# Substitutions in a minibinder against a GNAT acetyltransferase

The starting design is a 63-residue minibinder with two helices, set against a GNAT family acetyltransferase from Flavobacteriaceae.

Target: MYTVKEISSAEAQAVRHPVLREGKPLESAIFPDDDLKDTFHVGVIYKGKPVGTVTLIKKNNENFSAENQYQLRGMAVLQAQQKKGLGALMVKKAEALLLERGGAFIWLNAREVAVLFYEKMRYEIYGDSFVVPGIGLHYLMKKSL

Starting design: MTELEAVARMLNRMEQMAEDMMNKIQAMKRNGASEESVEKMESLLKEFAELYQELLKYEKKLQ

Co-folded model of the target and the binder:
């Protein structure tokens, strides 16, 4: 049984590391904003262990005029648990928690492979794609809740 | 914290900063900033990306 709930930054980092930073030191999975007051993490718990994570960071993007903007980052699901809809469960939970906090706007920089997933979750591409030099192609996406 | 661990943390911060700089450039273009201002920011981002690549090479030597 999967439980979707708010988790600690340490639990988020534990999922991020094997998925996004395999073979690197554990510190490579720590985001600068992980422990800020308004940051929160959503995870999926399976058999008492976190197996999925996503992070919401209160942060303005100059492209948008909305108040109380949050950036979505660090979506990761352990390989054994992938392709089971857990990403969608976490995004839905994160949106619900954000609404409880008075936030109503989420933005993210998606890699191309993730664009279809976020579009299915009713996020919209904003503007043209862009290349971050040395890192790759990205799409700025947003959703008003 | 080891040198490898510190470098890995710095690389993660630099990735976030590069994305933020690109989002700023997008905002500048949409808000009608001069071509000269946009080009200066793009040049700065290019230099930042070159530093990121050098630090990434350094990280590999530590492994």
């Amino acid at each position: 049984m999967y439980t979707v709930k708010e988790i600690s930054s340490a639990e988020a980092q534990a999922v991020r590391h094997p998925v996004l930073r395999e073979g690197k030191p554990l510190e490579s999975a720590i985001f600068p904003d992980d422990d800020l007051k308004d940051t929160f993490h959503v995870g999926v718990i399976y058999k008492g262990k976190p197996v999925g994570t996503v992070t919401l960071i209160k942060k303005n993007n100059e492209n948008f005029s909305a108040e109380n903007q949050y950036q979505l980052r660090g979506m990761a699901v352990l390989q054994a648990q992938q392709k089971k809809g857990l990403g969608a469960l976490m995004v839905k939970k994160a949106e619900a928690l954000l609404l409880e906090r008075g936030g109503a706007f989420i933005w993210l920089n998606a890699r191309e492979v993730a664009v279809l997933f976020y579009e299915k979750m009713r996020y919209e591409i904003y503007g043209d794609s862009f290349v971050v030099p040395g890192i790759g192609l990205h799409y700025l996406m947003k959703k008003s809740l | 914290m080891t040198e490898l661990e510190a470098v890995a943390r710095m690389l993660n911060r630099m990735e976030q900063m590069a994305e933020d700089m690109m989002n700023k450039i997008q905002a500048m273009k949409r808000n009608g900033a001069s071509e000269e201002s946009v080009e200066k920011m793009e040049s700065l981002l290019k230099e930042f990306a070159e530093l990121y690549q050098e630090l990434l090479k350094y990280e590999k030597k530590l492994q």

The binder's first helix makes most of the contacts, running from the target's Pro25 past Arg21 and Pro32 to Phe130 and Tyr126. The second helix meets the target from Pro133 to Ile135. All structures and outcomes here are computed predictions, untested by experiment. Each trial modifies the template, meaning the best design so far.

## Q63R

Does Q63R enhance predicted affinity over the template? No, it is comparable. The binder's terminal Gln63 only grazes the target's Gly23 and Lys24. Arginine hydrogen-bonds to the Gly23 backbone, perhaps too peripherally to matter.

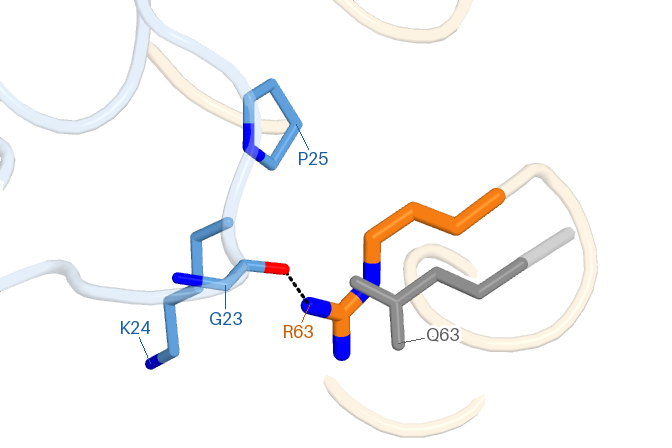
Q63R beside the target's Gly23, Lys24 and Pro25, with the old side chain gray, the new one orange and target residues blue. Each close-up shows one of several predicted models, with close polar atoms joined by dashes; a bond that most other predictions lack is treated as absent in the text.

## N12D and R30E

How is predicted binding affected by N12D and R30E? Negatively. In the first helix, Asn12 hydrogen-bonds to the target's Arg21 and the backbone of Ser28 and Ile30. Aspartate trades these bonds for a salt bridge with Arg21. Glu30 loses the binder's hydrogen bond and close contact with the target's Tyr126. Either change could be responsible.

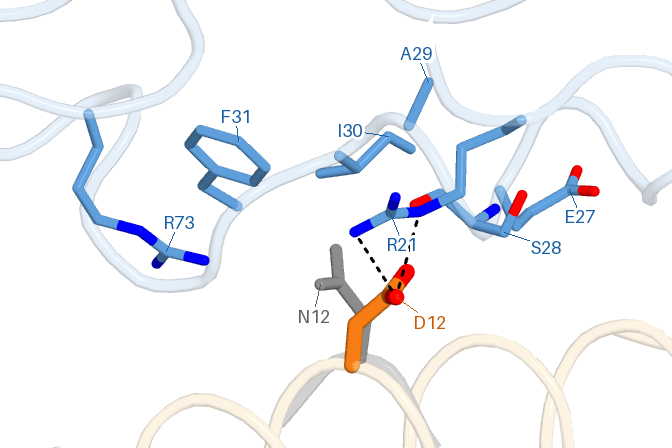
N12D among the target's Arg21, Ser28 and Ile30.

## R13K and Q26M

Do R13K and Q26M strengthen modelled binding? Yes, they do. Lys13 lies against the target's Pro32, as arginine did. Further along the helix, Met26 keeps glutamine's contact with the target's Phe130 and also reaches Leu140. A flexible, nonpolar side chain plausibly suits this hydrophobic patch, though neither substitution is tested alone. Both enter the template.

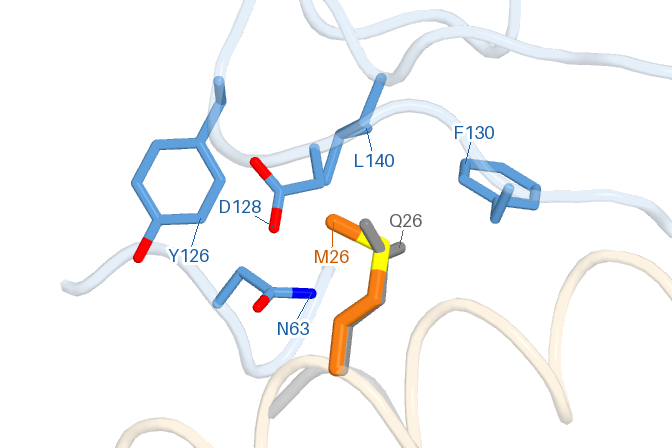
Q26M near the target's Phe130 and Leu140.

## M26F and A49V

Say we introduce M26F and A49V: is a gain, a loss or no real change predicted? A loss. Phe26 keeps the target's Leu140 but leaves Phe130 for Tyr126, Gly127 and Asp128. In the second helix, Val49 touches the target's Pro133 as alanine did, but the binder's Leu45 loses that contact. The binder's Asn23 also loses its hydrogen bond to the target's Asn109. The extra bulk may unsettle the fit.

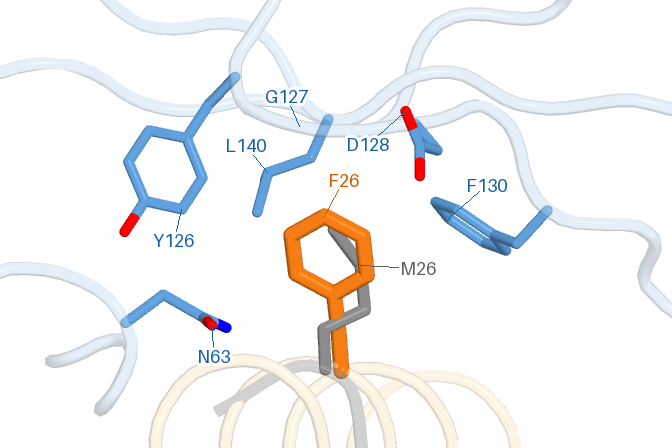
M26F among the target's Tyr126, Asp128, Phe130 and Leu140.

## M17Q and M26F

Are M17Q and M26F predicted to improve on the template? No, they are a step backward. Binder position 17 has no lasting target contact with either residue, while Phe26 again abandons the target's Phe130 for Tyr126 and Gly127. As the substitution shared by both setbacks, the rigid ring is the likelier cause.

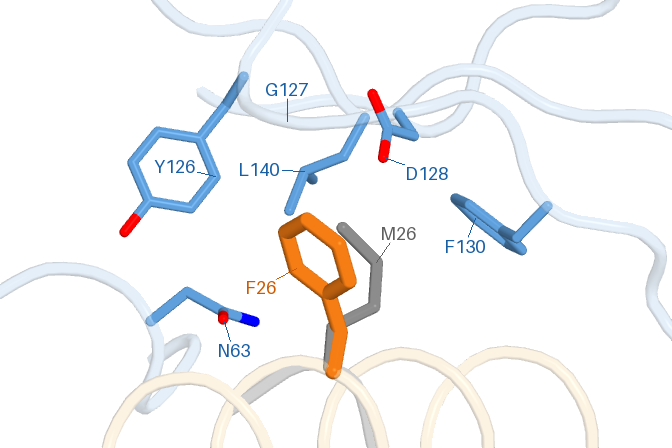
M26F beside the target's Tyr126, Gly127, Phe130 and Leu140.

## Q53K and Q63R

After Q53K and Q63R, does predicted binding go down? No, it stays level. Lys53 gives up glutamine's hydrogen bond to the backbone of the target's Gly134, which therefore seems dispensable. Arg63 bonds to the target's Gly23 backbone, as Gln63 does in this template.

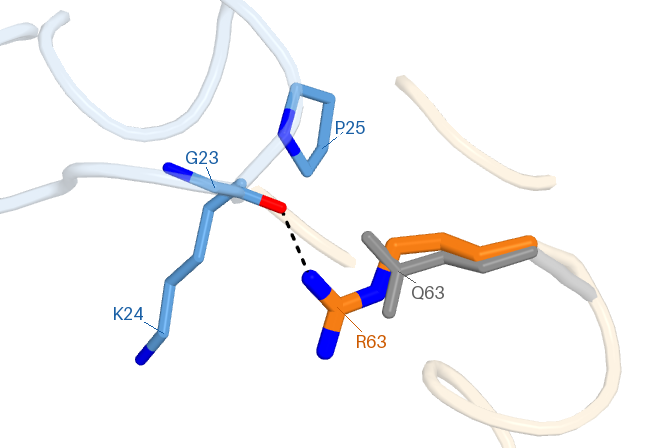
Q63R next to the target's Gly23, Lys24 and Pro25.

## R30N

Does the R30N variant show higher predicted affinity? No, it is comparable. Asparagine keeps the hydrogen bond to the target's Tyr126 without arginine's close packing, suggesting that binder position 30 needs neither length nor positive charge.

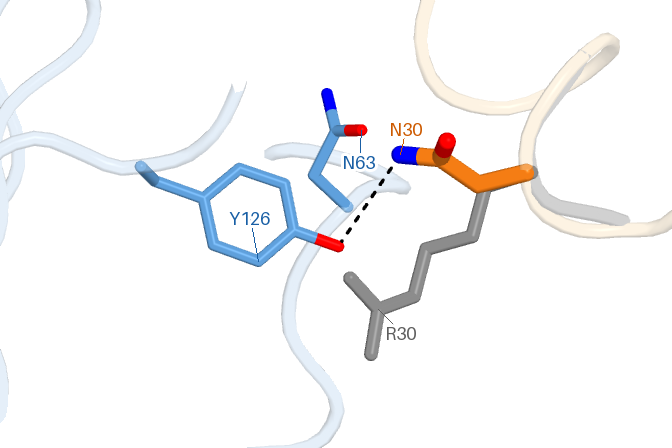
R30N near the target's Asn63 and Tyr126.

## L56P and E59Y

How do L56P and E59Y affect modelled binding? Hardly at all. Late in the second helix, Leu56 and Glu59 only brush the target's Lys24 and Pro25, respectively, and neither replacement holds a contact. Proline usually disrupts helices, but may be tolerated this near the binder's end.

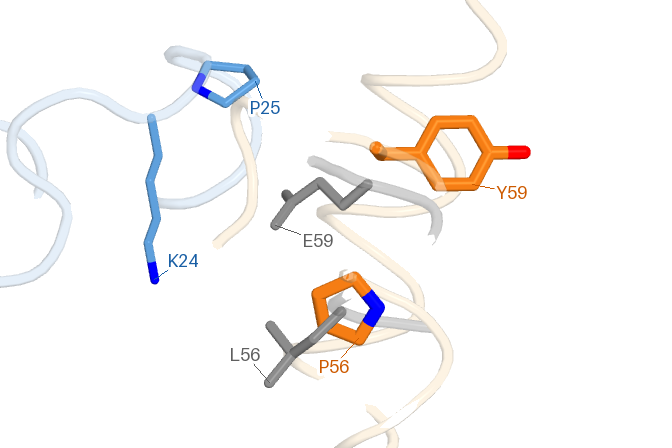
L56P and E59Y near the target's Lys24 and Pro25.

## E15Q

Does E15Q strengthen predicted binding? No, it stays about the same. Glutamine loses the salt bridge with the target's Arg21 but still rests against Ile135. The charge pair appears optional, although contacts shift elsewhere and may compensate.

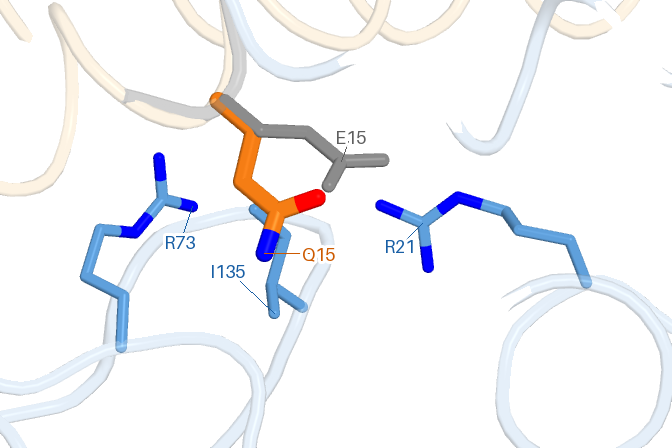
E15Q among the target's Arg21, Arg73 and Ile135.

## N23D and L56M

Suppose we make N23D and L56M: what change in binding is expected? A loss. Asp23 retains asparagine's hydrogen bonds with the target's Asn61, Asn63 and Asn109, while Met56 loses only a glancing contact with the target's Lys24. The contacts do not explain the result. Drawing a charged group out of water into this site could be costly, but N23D is not tested alone.

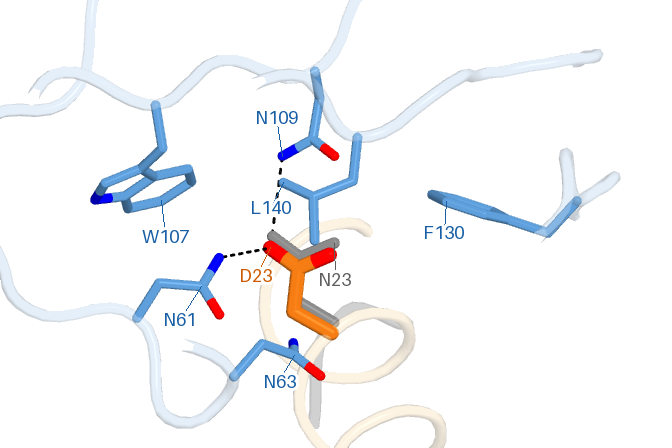
N23D among the target's Asn61, Asn63 and Asn109.

## Y52I

Is Y52I a predicted improvement on the template? No, the two are roughly equal. Tyr52 in the second helix leans on the target's Ile135, and the shorter isoleucine loses touch with it. That contact apparently contributes little.

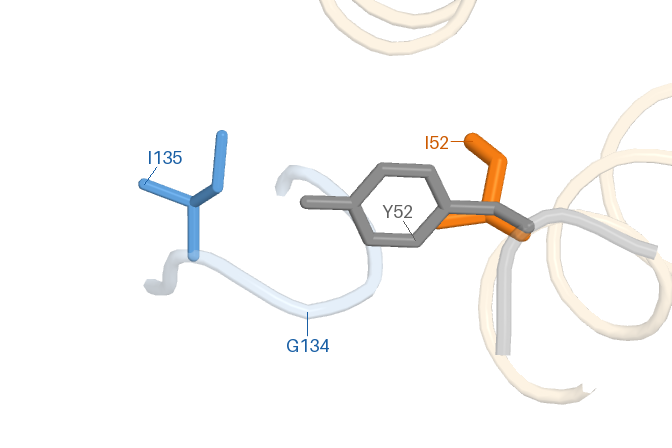
Y52I beside the target's Gly134 and Ile135.

## E5Y and E59D

Does modelled binding drop after E5Y and E59D? No, it holds level. Tyr5 removes a negative charge from beside the target's Glu27 and lies against both Glu27 and Pro25. Asp59 loses a faint contact with the target's Pro25. Easing the apparent repulsion brings no net benefit in this pair.

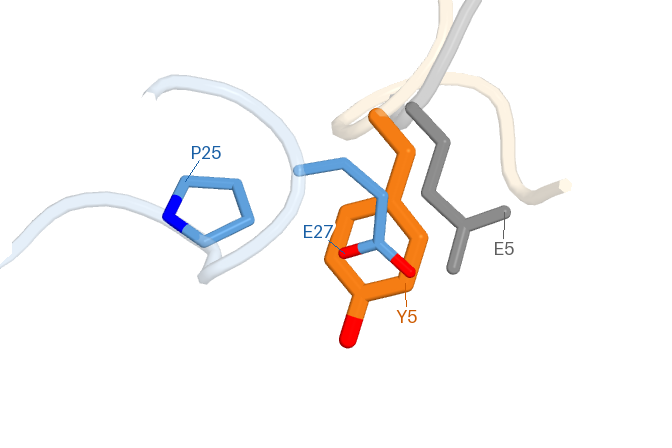
E5Y beside the target's Pro25 and Glu27.

## N12L and R30F

Do N12L and R30F enhance predicted affinity? No, it is comparable. Leu12 exchanges asparagine's hydrogen bonds for nonpolar contact with the target's Phe31. Phe30 cannot form arginine's hydrogen bond to the target's Tyr126 and only skims it. Both may be neutral, or their effects may cancel.

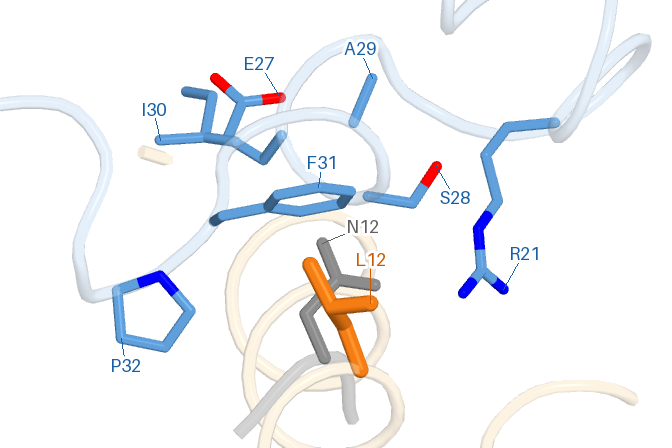
N12L among the target's Arg21, Ser28, Ile30 and Phe31.

## Q16D and F48V

What do Q16D and F48V do to predicted binding? Very little. Gln16 hydrogen-bonds to the target's Asp33. Aspartate instead touches Pro32 and forms a salt bridge with Arg73, but sits near the like charge of Asp33, so attraction and repulsion may balance. Binder position 48 stays clear of the target with either residue.

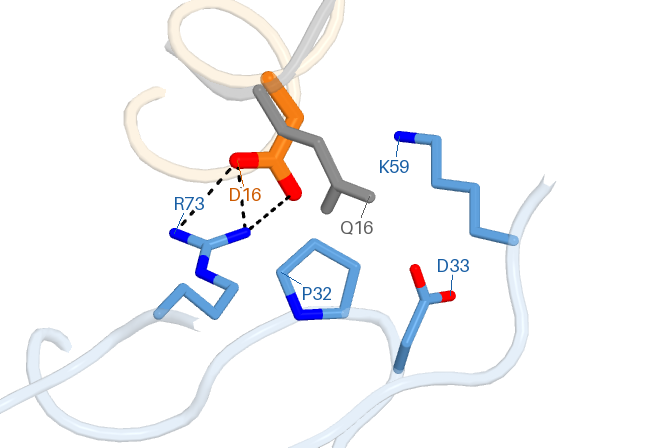
Q16D among the target's Pro32, Asp33 and Arg73.

## R9L

Does R9L strengthen modelled binding? No, it remains about the same. Leucine rests against the target's Ile30 just as arginine does, suggesting that the binder's positive charge matters little here.

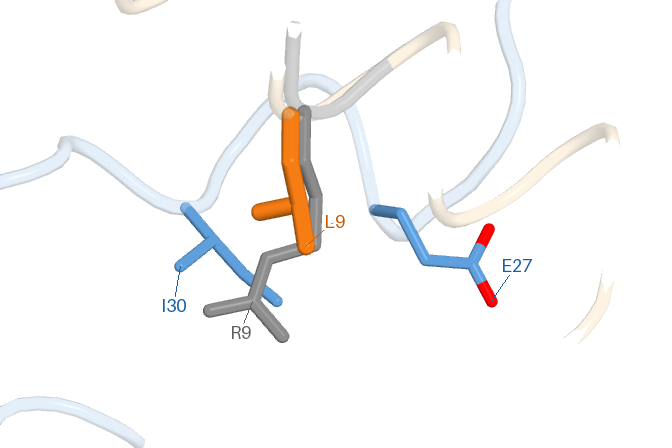
R9L near the target's Glu27 and Ile30.

## N12V

Say we introduce N12V: is the prediction a gain, a loss or no real change? A gain. Valine gives up asparagine's hydrogen bonds to the target's Arg21, Ser28 and Ile30, and nestles against Ser28 and Phe31. The binder's Gln16 loses its bond to the target's Asp33 and settles against Pro32 and Arg73. A compact nonpolar group seems to suit this spot, whereas leucine, paired with R30F, reaches only Phe31 and brings no gain. N12V enters the template.

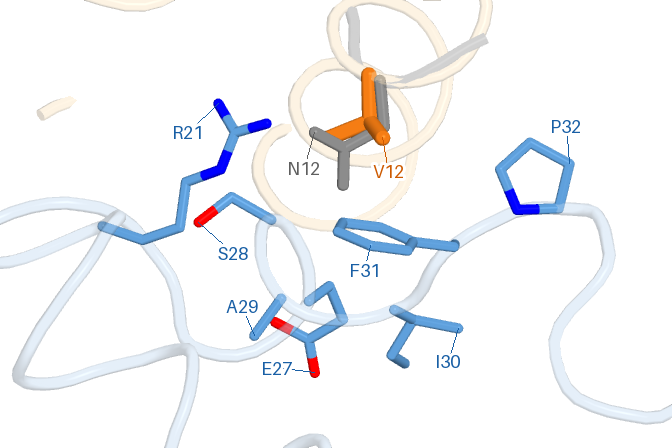
N12V among the target's Arg21, Ser28, Ile30 and Phe31.

## The resulting design

The best design carries N12V, R13K and Q26M. It is predicted to bind far better than the starting design, with a confidently modelled interface.

Final design: MTELEAVARMLVKMEQMAEDMMNKIMAMKRNGASEESVEKMESLLKEFAELYQELLKYEKKLQ

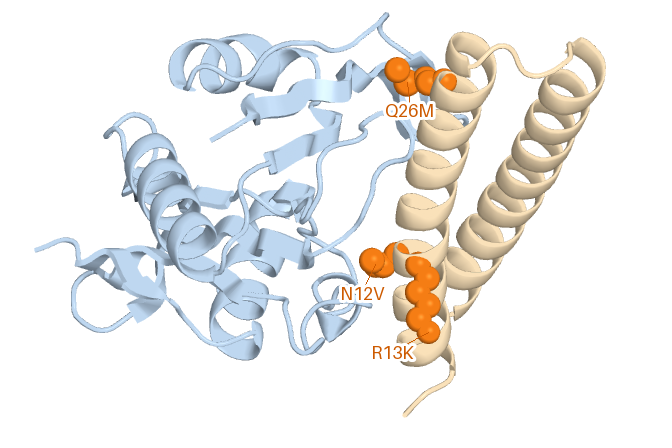
The final complex, with the target pale blue, the binder pale orange and the side chains that differ from the start as orange spheres.

## What does this target want from a binder?

The predictions favor a first helix with well-fitted nonpolar side chains at two sites: a compact valine at position 12, against the target's Ser28 and Phe31, and a flexible methionine at 26, against Phe130 and Leu140. Only valine's benefit is isolated, since methionine arrives together with Lys13.

Between them, the models favor keeping a neutral Asn23, hydrogen-bonded to the target's Asn61, Asn63 and Asn109. The binder's Met22 adds nonpolar contact with the target's Phe130, Val132 and Pro133, while its Glu19, Asp20 and Lys24 pair with the target's Arg73, Lys59 and Glu62, respectively. These four binder positions are never varied, so their importance is untested.

The predictions argue against phenylalanine at binder position 26 and, more tentatively, against the acidic N12D and R30E pair and aspartate at 23. The substitutions tried near the binder's ends and at 9, 15, 16, 52 and 53 make little predicted difference. Overall, a close nonpolar fit appears more valuable here than an extra hydrogen bond or salt bridge.